# A nanobody against Streptomyces integration host factor

Target, an actinobacterial-type integration host factor from Streptomyces (possibly one domain of it): MGSANITPSQRAAALEKALSVRRERADLMATLKSGDLTLPALLAREDDVVGKLRVRRLLESLPGIGSIRAGQLLTDLDISEKRRVQGLGAKQRARLLTLFRTMD

Starting nanobody: EVQLVESGGGLVQAGGSLRLSCAASGSDAISLTSRWYRQAPGKQRELVASIRIAGSIDYVDSVKGRFTISRDNAENTLYLQMNSLKPEDTAVYYCWDRRFAGGIYDYWGQGTQVTVSS

The site covered two helical stretches of the target, Arg69 to Leu77 and Arg95 to Phe100, and neighbouring loop residues. The nanobody met it with all three CDR loops, combining hydrophobic packing around the target's Leu73 and Leu99 with polar contacts to its Arg69, Asp76 and Asp78.

All structures and effects on binding were computed, not measured. Numbering is sequential along each chain and follows no antibody scheme. Swaps were always in the binder, and each candidate was built from the running best and compared with it.

## CDR1 and CDR2 around the target's Asp76

In a word, the prediction for Leu32Met/Ile53Thr was worse, and by far. No reliable bound structure emerged. The binder's Leu32 had rested against the target's Leu73, Asp76 and Leu99, while its Ile53 only grazed Asp76, Leu77 and Arg95. Flexible methionine may have fitted less snugly than leucine, though the two swaps could not be separated.

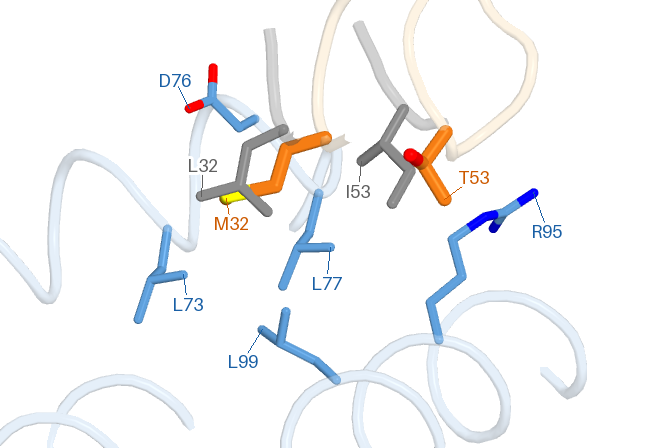
Leu32Met/Ile53Thr near target Leu73, Asp76 and Leu99, with old side chains gray, new ones orange and target residues blue. These views use one predicted model apiece and draw its polar contacts as dashes; the text counts only contacts that most of the models share.

Put simply, Arg52Leu/Ala54Ile/Phe100Lys was predicted to make the binder stick much less tightly. The model could not place it with confidence. The binder's Arg52 had lain against the target's Thr75 and Asp76, and its Ala54 against Leu77 and Asp78, so two greasy side chains entered an acidic patch. Lysine also put a charge where the binder's Phe100 had met the target's Leu99 and Phe100.

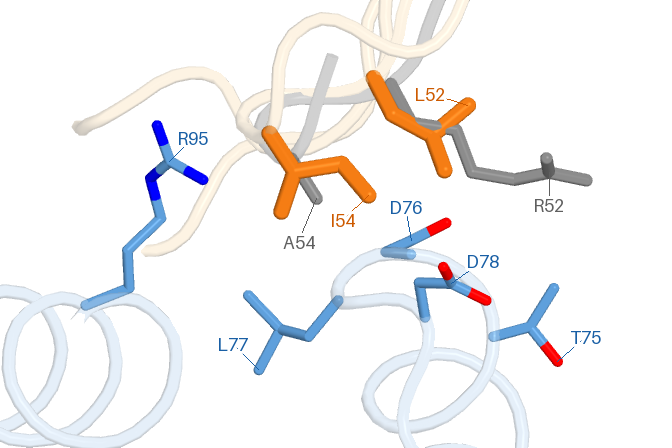
Ala54Ile and Arg52Leu near target Thr75, Asp76, Leu77 and Asp78.

With Ile30Asp/Arg52Met introduced, the computed verdict for binding was severe impairment. The pose became uncertain. Aspartate brought a charge to the binder's hydrophobic contact with the target's Leu99, and methionine offered the target's Asp76 no good hydrogen-bonding partner. Either could have been costly.

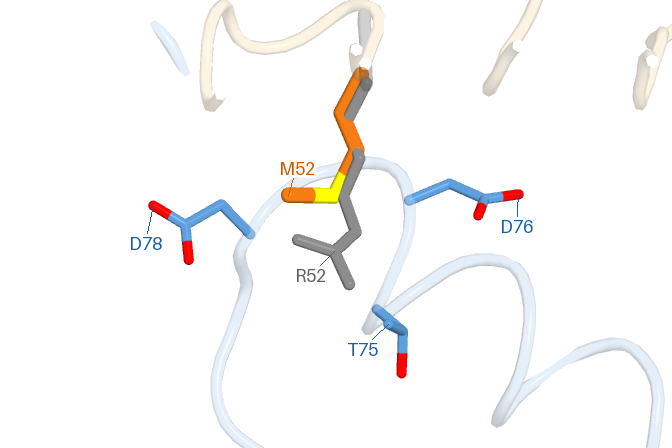
Arg52Met near target Thr75, Asp76 and Asp78.

## The hydrophobic patch and its polar border

Phe100Tyr/Tyr105Phe/Asp106Glu came out neutral in the prediction, and the running best stood. The binder's Tyr100 kept the packing on the target's Leu99 and Phe100 and also reached Ile65 and Met103. Glu106 preserved the salt bridge to the target's Arg69, while position 105 lost its faint touch there. The binder's Arg52 traded packing on the target's Thr75 for a hydrogen bond to its backbone. The extra contacts brought no net gain.

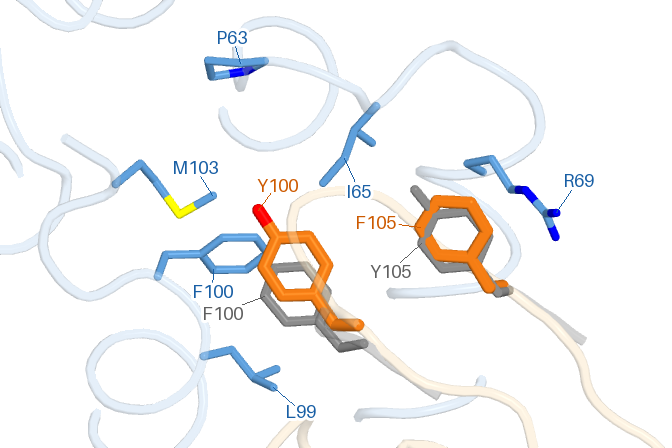
Phe100Tyr and Tyr105Phe near target Ile65, Arg69, Leu99, Phe100 and Met103.

Arg52Asn/Phe100Leu was expected to loosen the binder's grip greatly. No dependable pose was found. Asparagine shortened the side chain facing the target's Thr75 and Asp76 but kept it polar, while leucine removed the ring lying on the target's Leu99 and Phe100. Neither swap could be blamed alone.

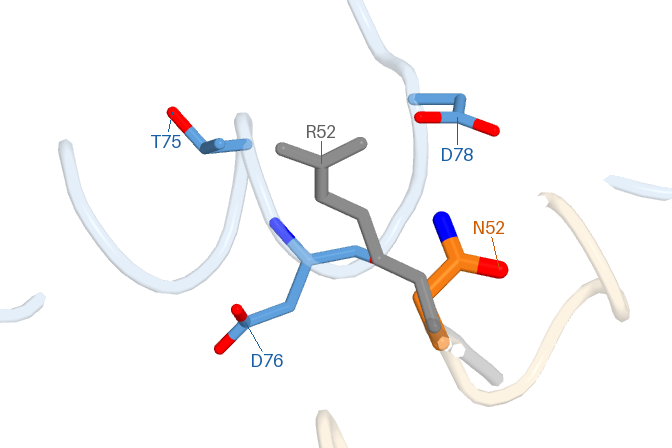
Arg52Asn laid onto the earlier design's pose, near target Thr75, Asp76 and Asp78.

For Leu32Asp/Asp106Glu, the modelled verdict was a large loss of binding. The complex was no longer well defined. Since Glu106 had already been tolerated, suspicion fell on Asp32, which would set a negative charge between the target's Leu73 and Leu99 and beside its acidic Asp76.

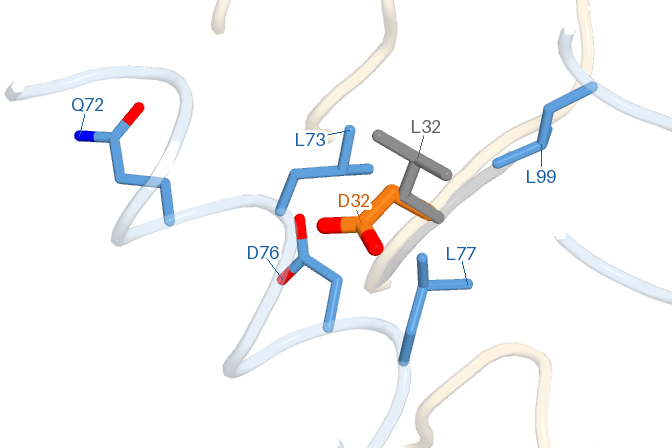
Leu32Asp laid onto the earlier design's pose, near target Leu73, Asp76 and Leu99.

Summed up briefly, Ile30Phe/Leu32Ile/Thr33Lys/Arg98Tyr was predicted to be far worse. It gave no trustworthy structure. The binder's Thr33 had hydrogen-bonded to the target's Asp76, and its Arg98 had formed a salt bridge with that residue while packing on Gln72. Both partners of Asp76 were replaced just as both CDR1 contacts with the target's Leu99 were reshaped.

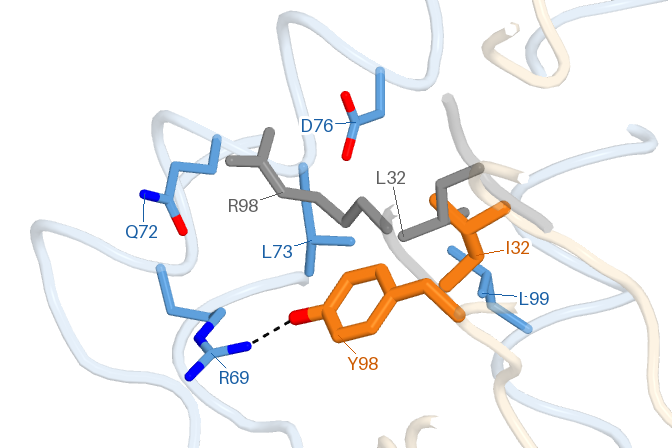
Leu32Ile and Arg98Tyr near target Gln72, Leu73, Asp76 and Leu99.

Phe100Met/Gly102Val/Ile104Pro made the binder stick less tightly in the model. Met100 still lay on the target's Leu99 and Phe100, and Val102 lost only a glancing contact with Pro63. Pro104 still touched the target's Arg69 but lost isoleucine's backbone hydrogen bond to it and the packing on Leu73, the likeliest cost. In CDR2, Ile53 gained packing on the target's Arg95 and Ala54 left Leu77.

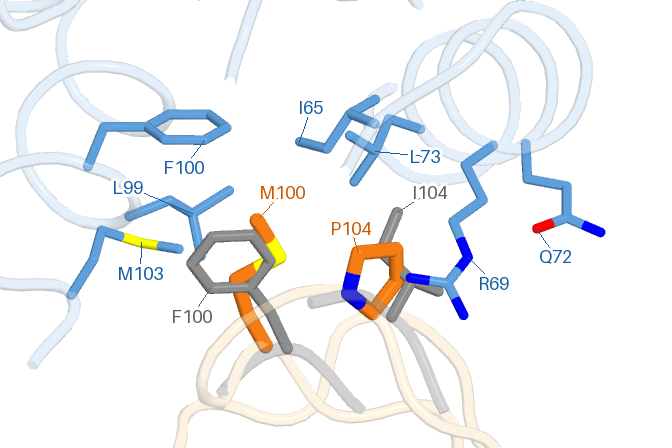
Phe100Met and Ile104Pro near target Arg69, Leu73, Leu99 and Phe100.

Once Ile30Asn/Thr33Val/Arg52Tyr/Tyr105Arg was introduced, predicted binding fell sharply. The model settled on no clear arrangement. Valine resembles threonine in shape but lacks the hydroxyl to bond with the target's Asp76. Tyr52 added a bulky ring nearby, Asn30 put an amide against the target's Leu99, and Arg105 risked repulsion from its Arg69.

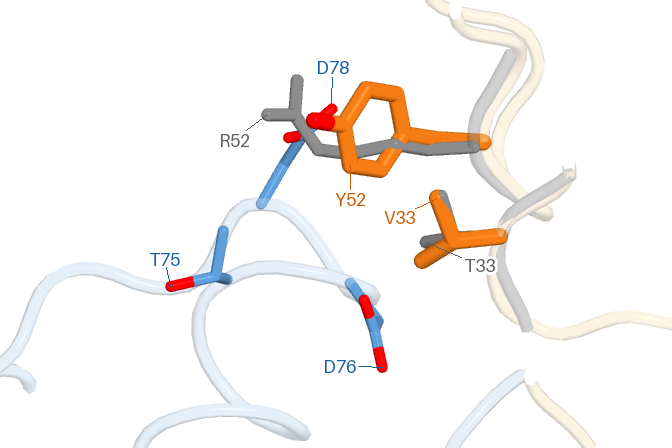
Arg52Tyr and Thr33Val laid onto the earlier design's pose, near target Thr75, Asp76 and Asp78.

## CDR3 along the target's Arg69 and Leu73

The prediction for Ile53Phe/Ile104Ala was, in short, much worse. The binding mode was left unresolved. Phenylalanine enlarged a residue that had only brushed the target's Asp76, Leu77 and Arg95. Alanine removed most of the side chain covering the target's Arg69 and Leu73, which plausibly undermined CDR3's hold.

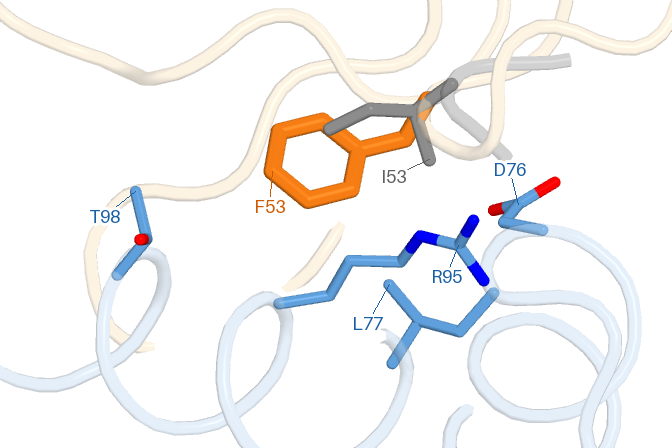
Ile53Phe near target Asp76, Leu77, Arg95 and Thr98.

In plain terms, Thr33Tyr/Ser56Thr/Phe100Pro/Ile104Tyr was computed to bind far more weakly. No convincing complex formed. Large rings replaced the binder's contacts with the target's Asp76 and Leu73, and proline replaced the ring on its Leu99 and Phe100. Thr56 added a branch where serine had hydrogen-bonded to the target's Asp78.

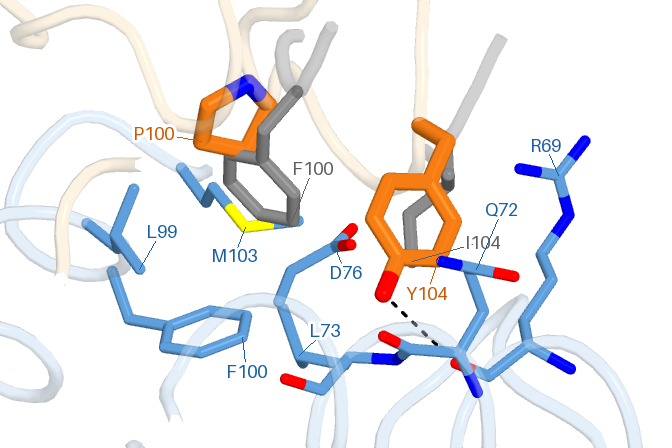
Ile104Tyr and Phe100Pro near target Arg69, Leu73, Leu99 and Phe100.

With Gly103Leu/Asp106Glu, the verdict for predicted binding was improvement, and both swaps were carried forward in a new running best. The binder's Gly103 had made no lasting contact, whereas leucine packed against the target's loop at Gly64. Glu106 kept the existing salt bridge to the target's Arg69. The added packing was the likelier source of the gain, although leucine was not tested alone.

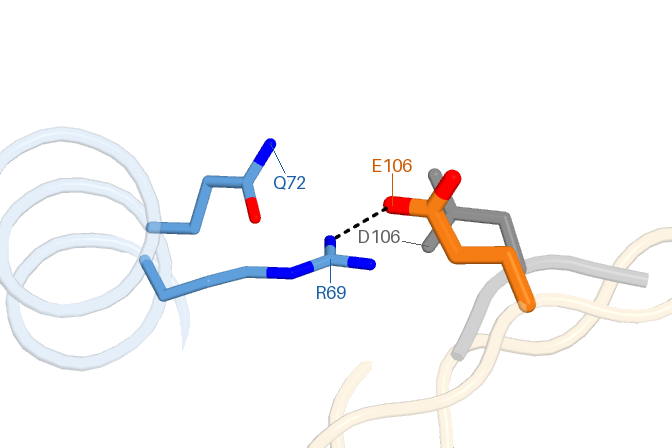
Asp106Glu near target Arg69 and Gln72.

Ile30Phe/Arg98His/Phe100Pro/Glu106Asp could be summed up as far worse in the prediction. Its placement on the target was unreliable. Histidine, shorter than arginine and mostly uncharged, was unlikely to sustain the salt bridge to the target's Asp76. Both the position 30 and 100 contacts with the target's Leu99 also changed, while Asp106 merely restored a starting residue.

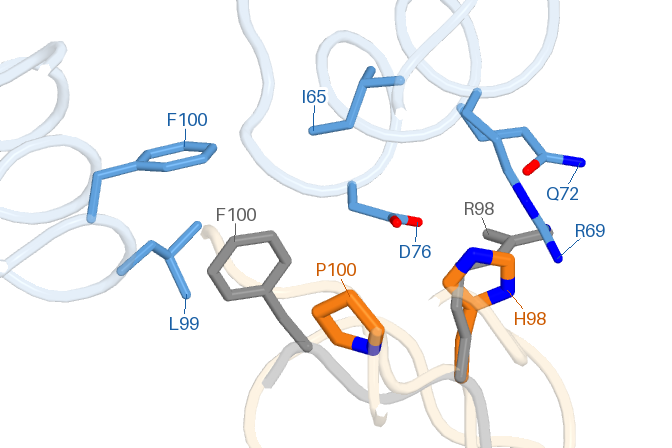
Arg98His and Phe100Pro laid onto the earlier design's pose, near target Gln72, Asp76, Leu99 and Phe100.

Put simply, Thr33Arg/Phe100Ile/Leu103Gly/Glu106Asp was expected to stick much less tightly. It lacked a credible pose. The swaps at 103 and 106 restored starting residues, giving up the contact with the target's Gly64, but the starting design had docked without it. That pointed to long Arg33 beside the target's Asp76, branched Ile100 on its hydrophobic patch, or both.

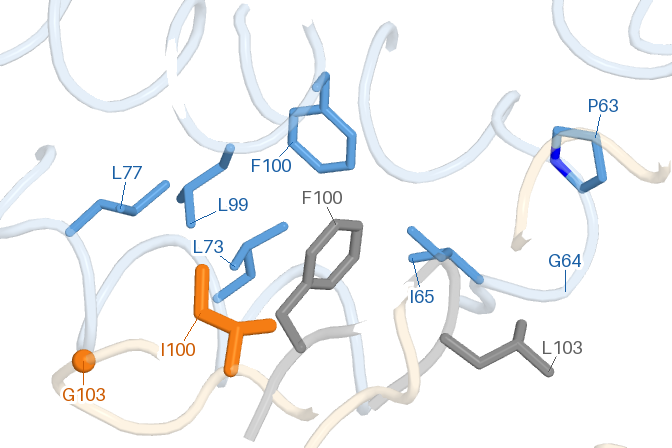
Phe100Ile and Leu103Gly near target Gly64, Leu99 and Phe100.

## CDR2 beside the target's Asp78 and Arg95

When Arg52Asn/Gly55Pro/Phe100Tyr was introduced, predicted binding improved, and this candidate became the running best. Where Arg52 had only packed, Asn52 hydrogen-bonded to the target's Thr75 and Asp76 backbone and to Asp78. The binder's Ile53 gained a backbone-to-backbone bond with Asp76, and the backbones of Ile53 and Ala54 both bonded to the target's Arg95. Ala54 left the target's Leu77, and the binder's Arg98 was no longer close to the like-charged Arg69.

Tyr100 kept the usual hydrophobic contacts. Pro55 only skimmed the target's Asp78 but may have stiffened the loop. Asn52 had fared badly alongside Leu100, so its value apparently depended on the surrounding sequence.

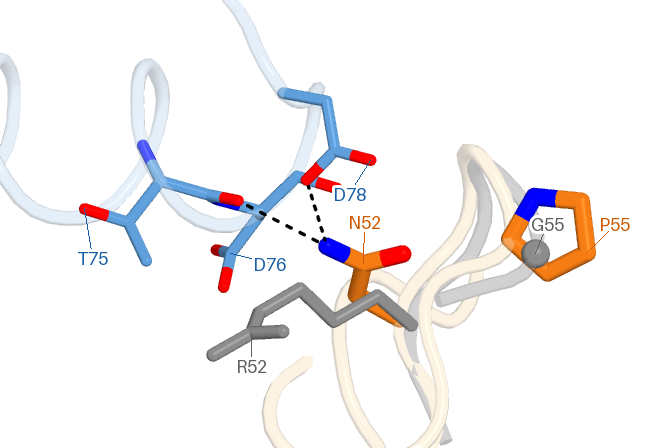
Arg52Asn and Gly55Pro near target Thr75, Asp76 and Asp78.

The short answer for Ala54Leu/Ser56Thr/Tyr100Pro/Ala101Asn was a far worse prediction. No well-defined complex remained. Leucine and threonine may have crowded the spot where the binder's Ala54 and Ser56 met the target's Asp78. Proline again removed the ring at binder position 100, while Ala101 had no regular contact to lose.

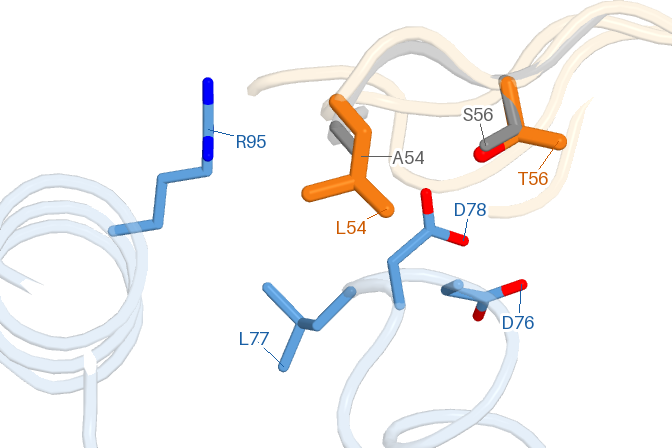
Ala54Leu and Ser56Thr laid onto the earlier design's pose, near target Asp78 and Arg95.

Ile30Thr/Ser31Ile/Ile53Phe/Ala101Gly was predicted to make the binder stick more tightly, and all four swaps were kept. Thr30 still touched the target's Leu99, and positions 31 and 101 had no steady contact before or after. Phe53 retained the backbone bond to the target's Asp76 and the packing on Leu77 and Arg95. The binder's Ala54 now packed on Arg95, but both backbone bonds to that residue vanished, and the binder's Arg98 again approached the target's Arg69.

These contacts did not explain the gain. The tolerance of Phe53 did suggest that Ala104 had caused the earlier loss, though CDR2 had changed in between.

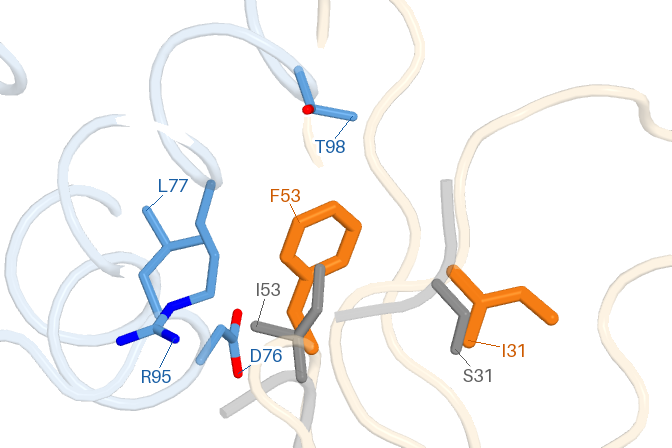
Ile53Phe and Ser31Ile near target Asp76, Leu77, Arg95 and Thr98.

## The resulting interface

That candidate was the best overall, with a confidently modelled interface and far better predicted binding than the start.

Final nanobody: EVQLVESGGGLVQAGGSLRLSCAASGSDATILTSRWYRQAPGKQRELVASINFAPSIDYVDSVKGRFTISRDNAENTLYLQMNSLKPEDTAVYYCWDRRYGGLIYEYWGQGTQVTVSS

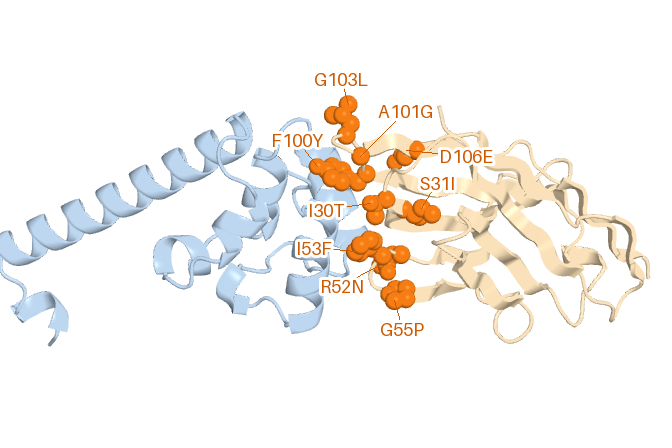
The whole final complex, with the target pale blue, the binder pale orange and side chains that differ from the start as orange spheres.

## What the target wants from a binder

The predictions favored surrounding the target's Asp76 with polar partners: a small hydroxyl at binder position 33, arginine at 98, and asparagine at 52 in the company of Pro55 and Tyr100. Beside the target's Asp78, they favored small Ala54 and Ser56, with isoleucine or phenylalanine at 53 covering Leu77 and Arg95.

On the hydrophobic side, they favored Leu32 between the target's Leu73 and Leu99, and an aromatic ring at binder position 100 against the target's Leu99 and Phe100. Binder position 30 accepted isoleucine or threonine. CDR3 did best with Leu103 on the target's Gly64, Ile104 across Arg69 and Leu73, and an acidic residue at 106 paired with Arg69.

The changes to avoid were charges on the hydrophobic patch, nonpolar or aromatic residues at binder position 52, extra bulk at 54 or 56, and proline at 100. Every candidate that replaced Leu32, Thr33, Arg98 or Ile104 was also predicted to bind worse. Swaps always came in groups, so these preferences remain inferences.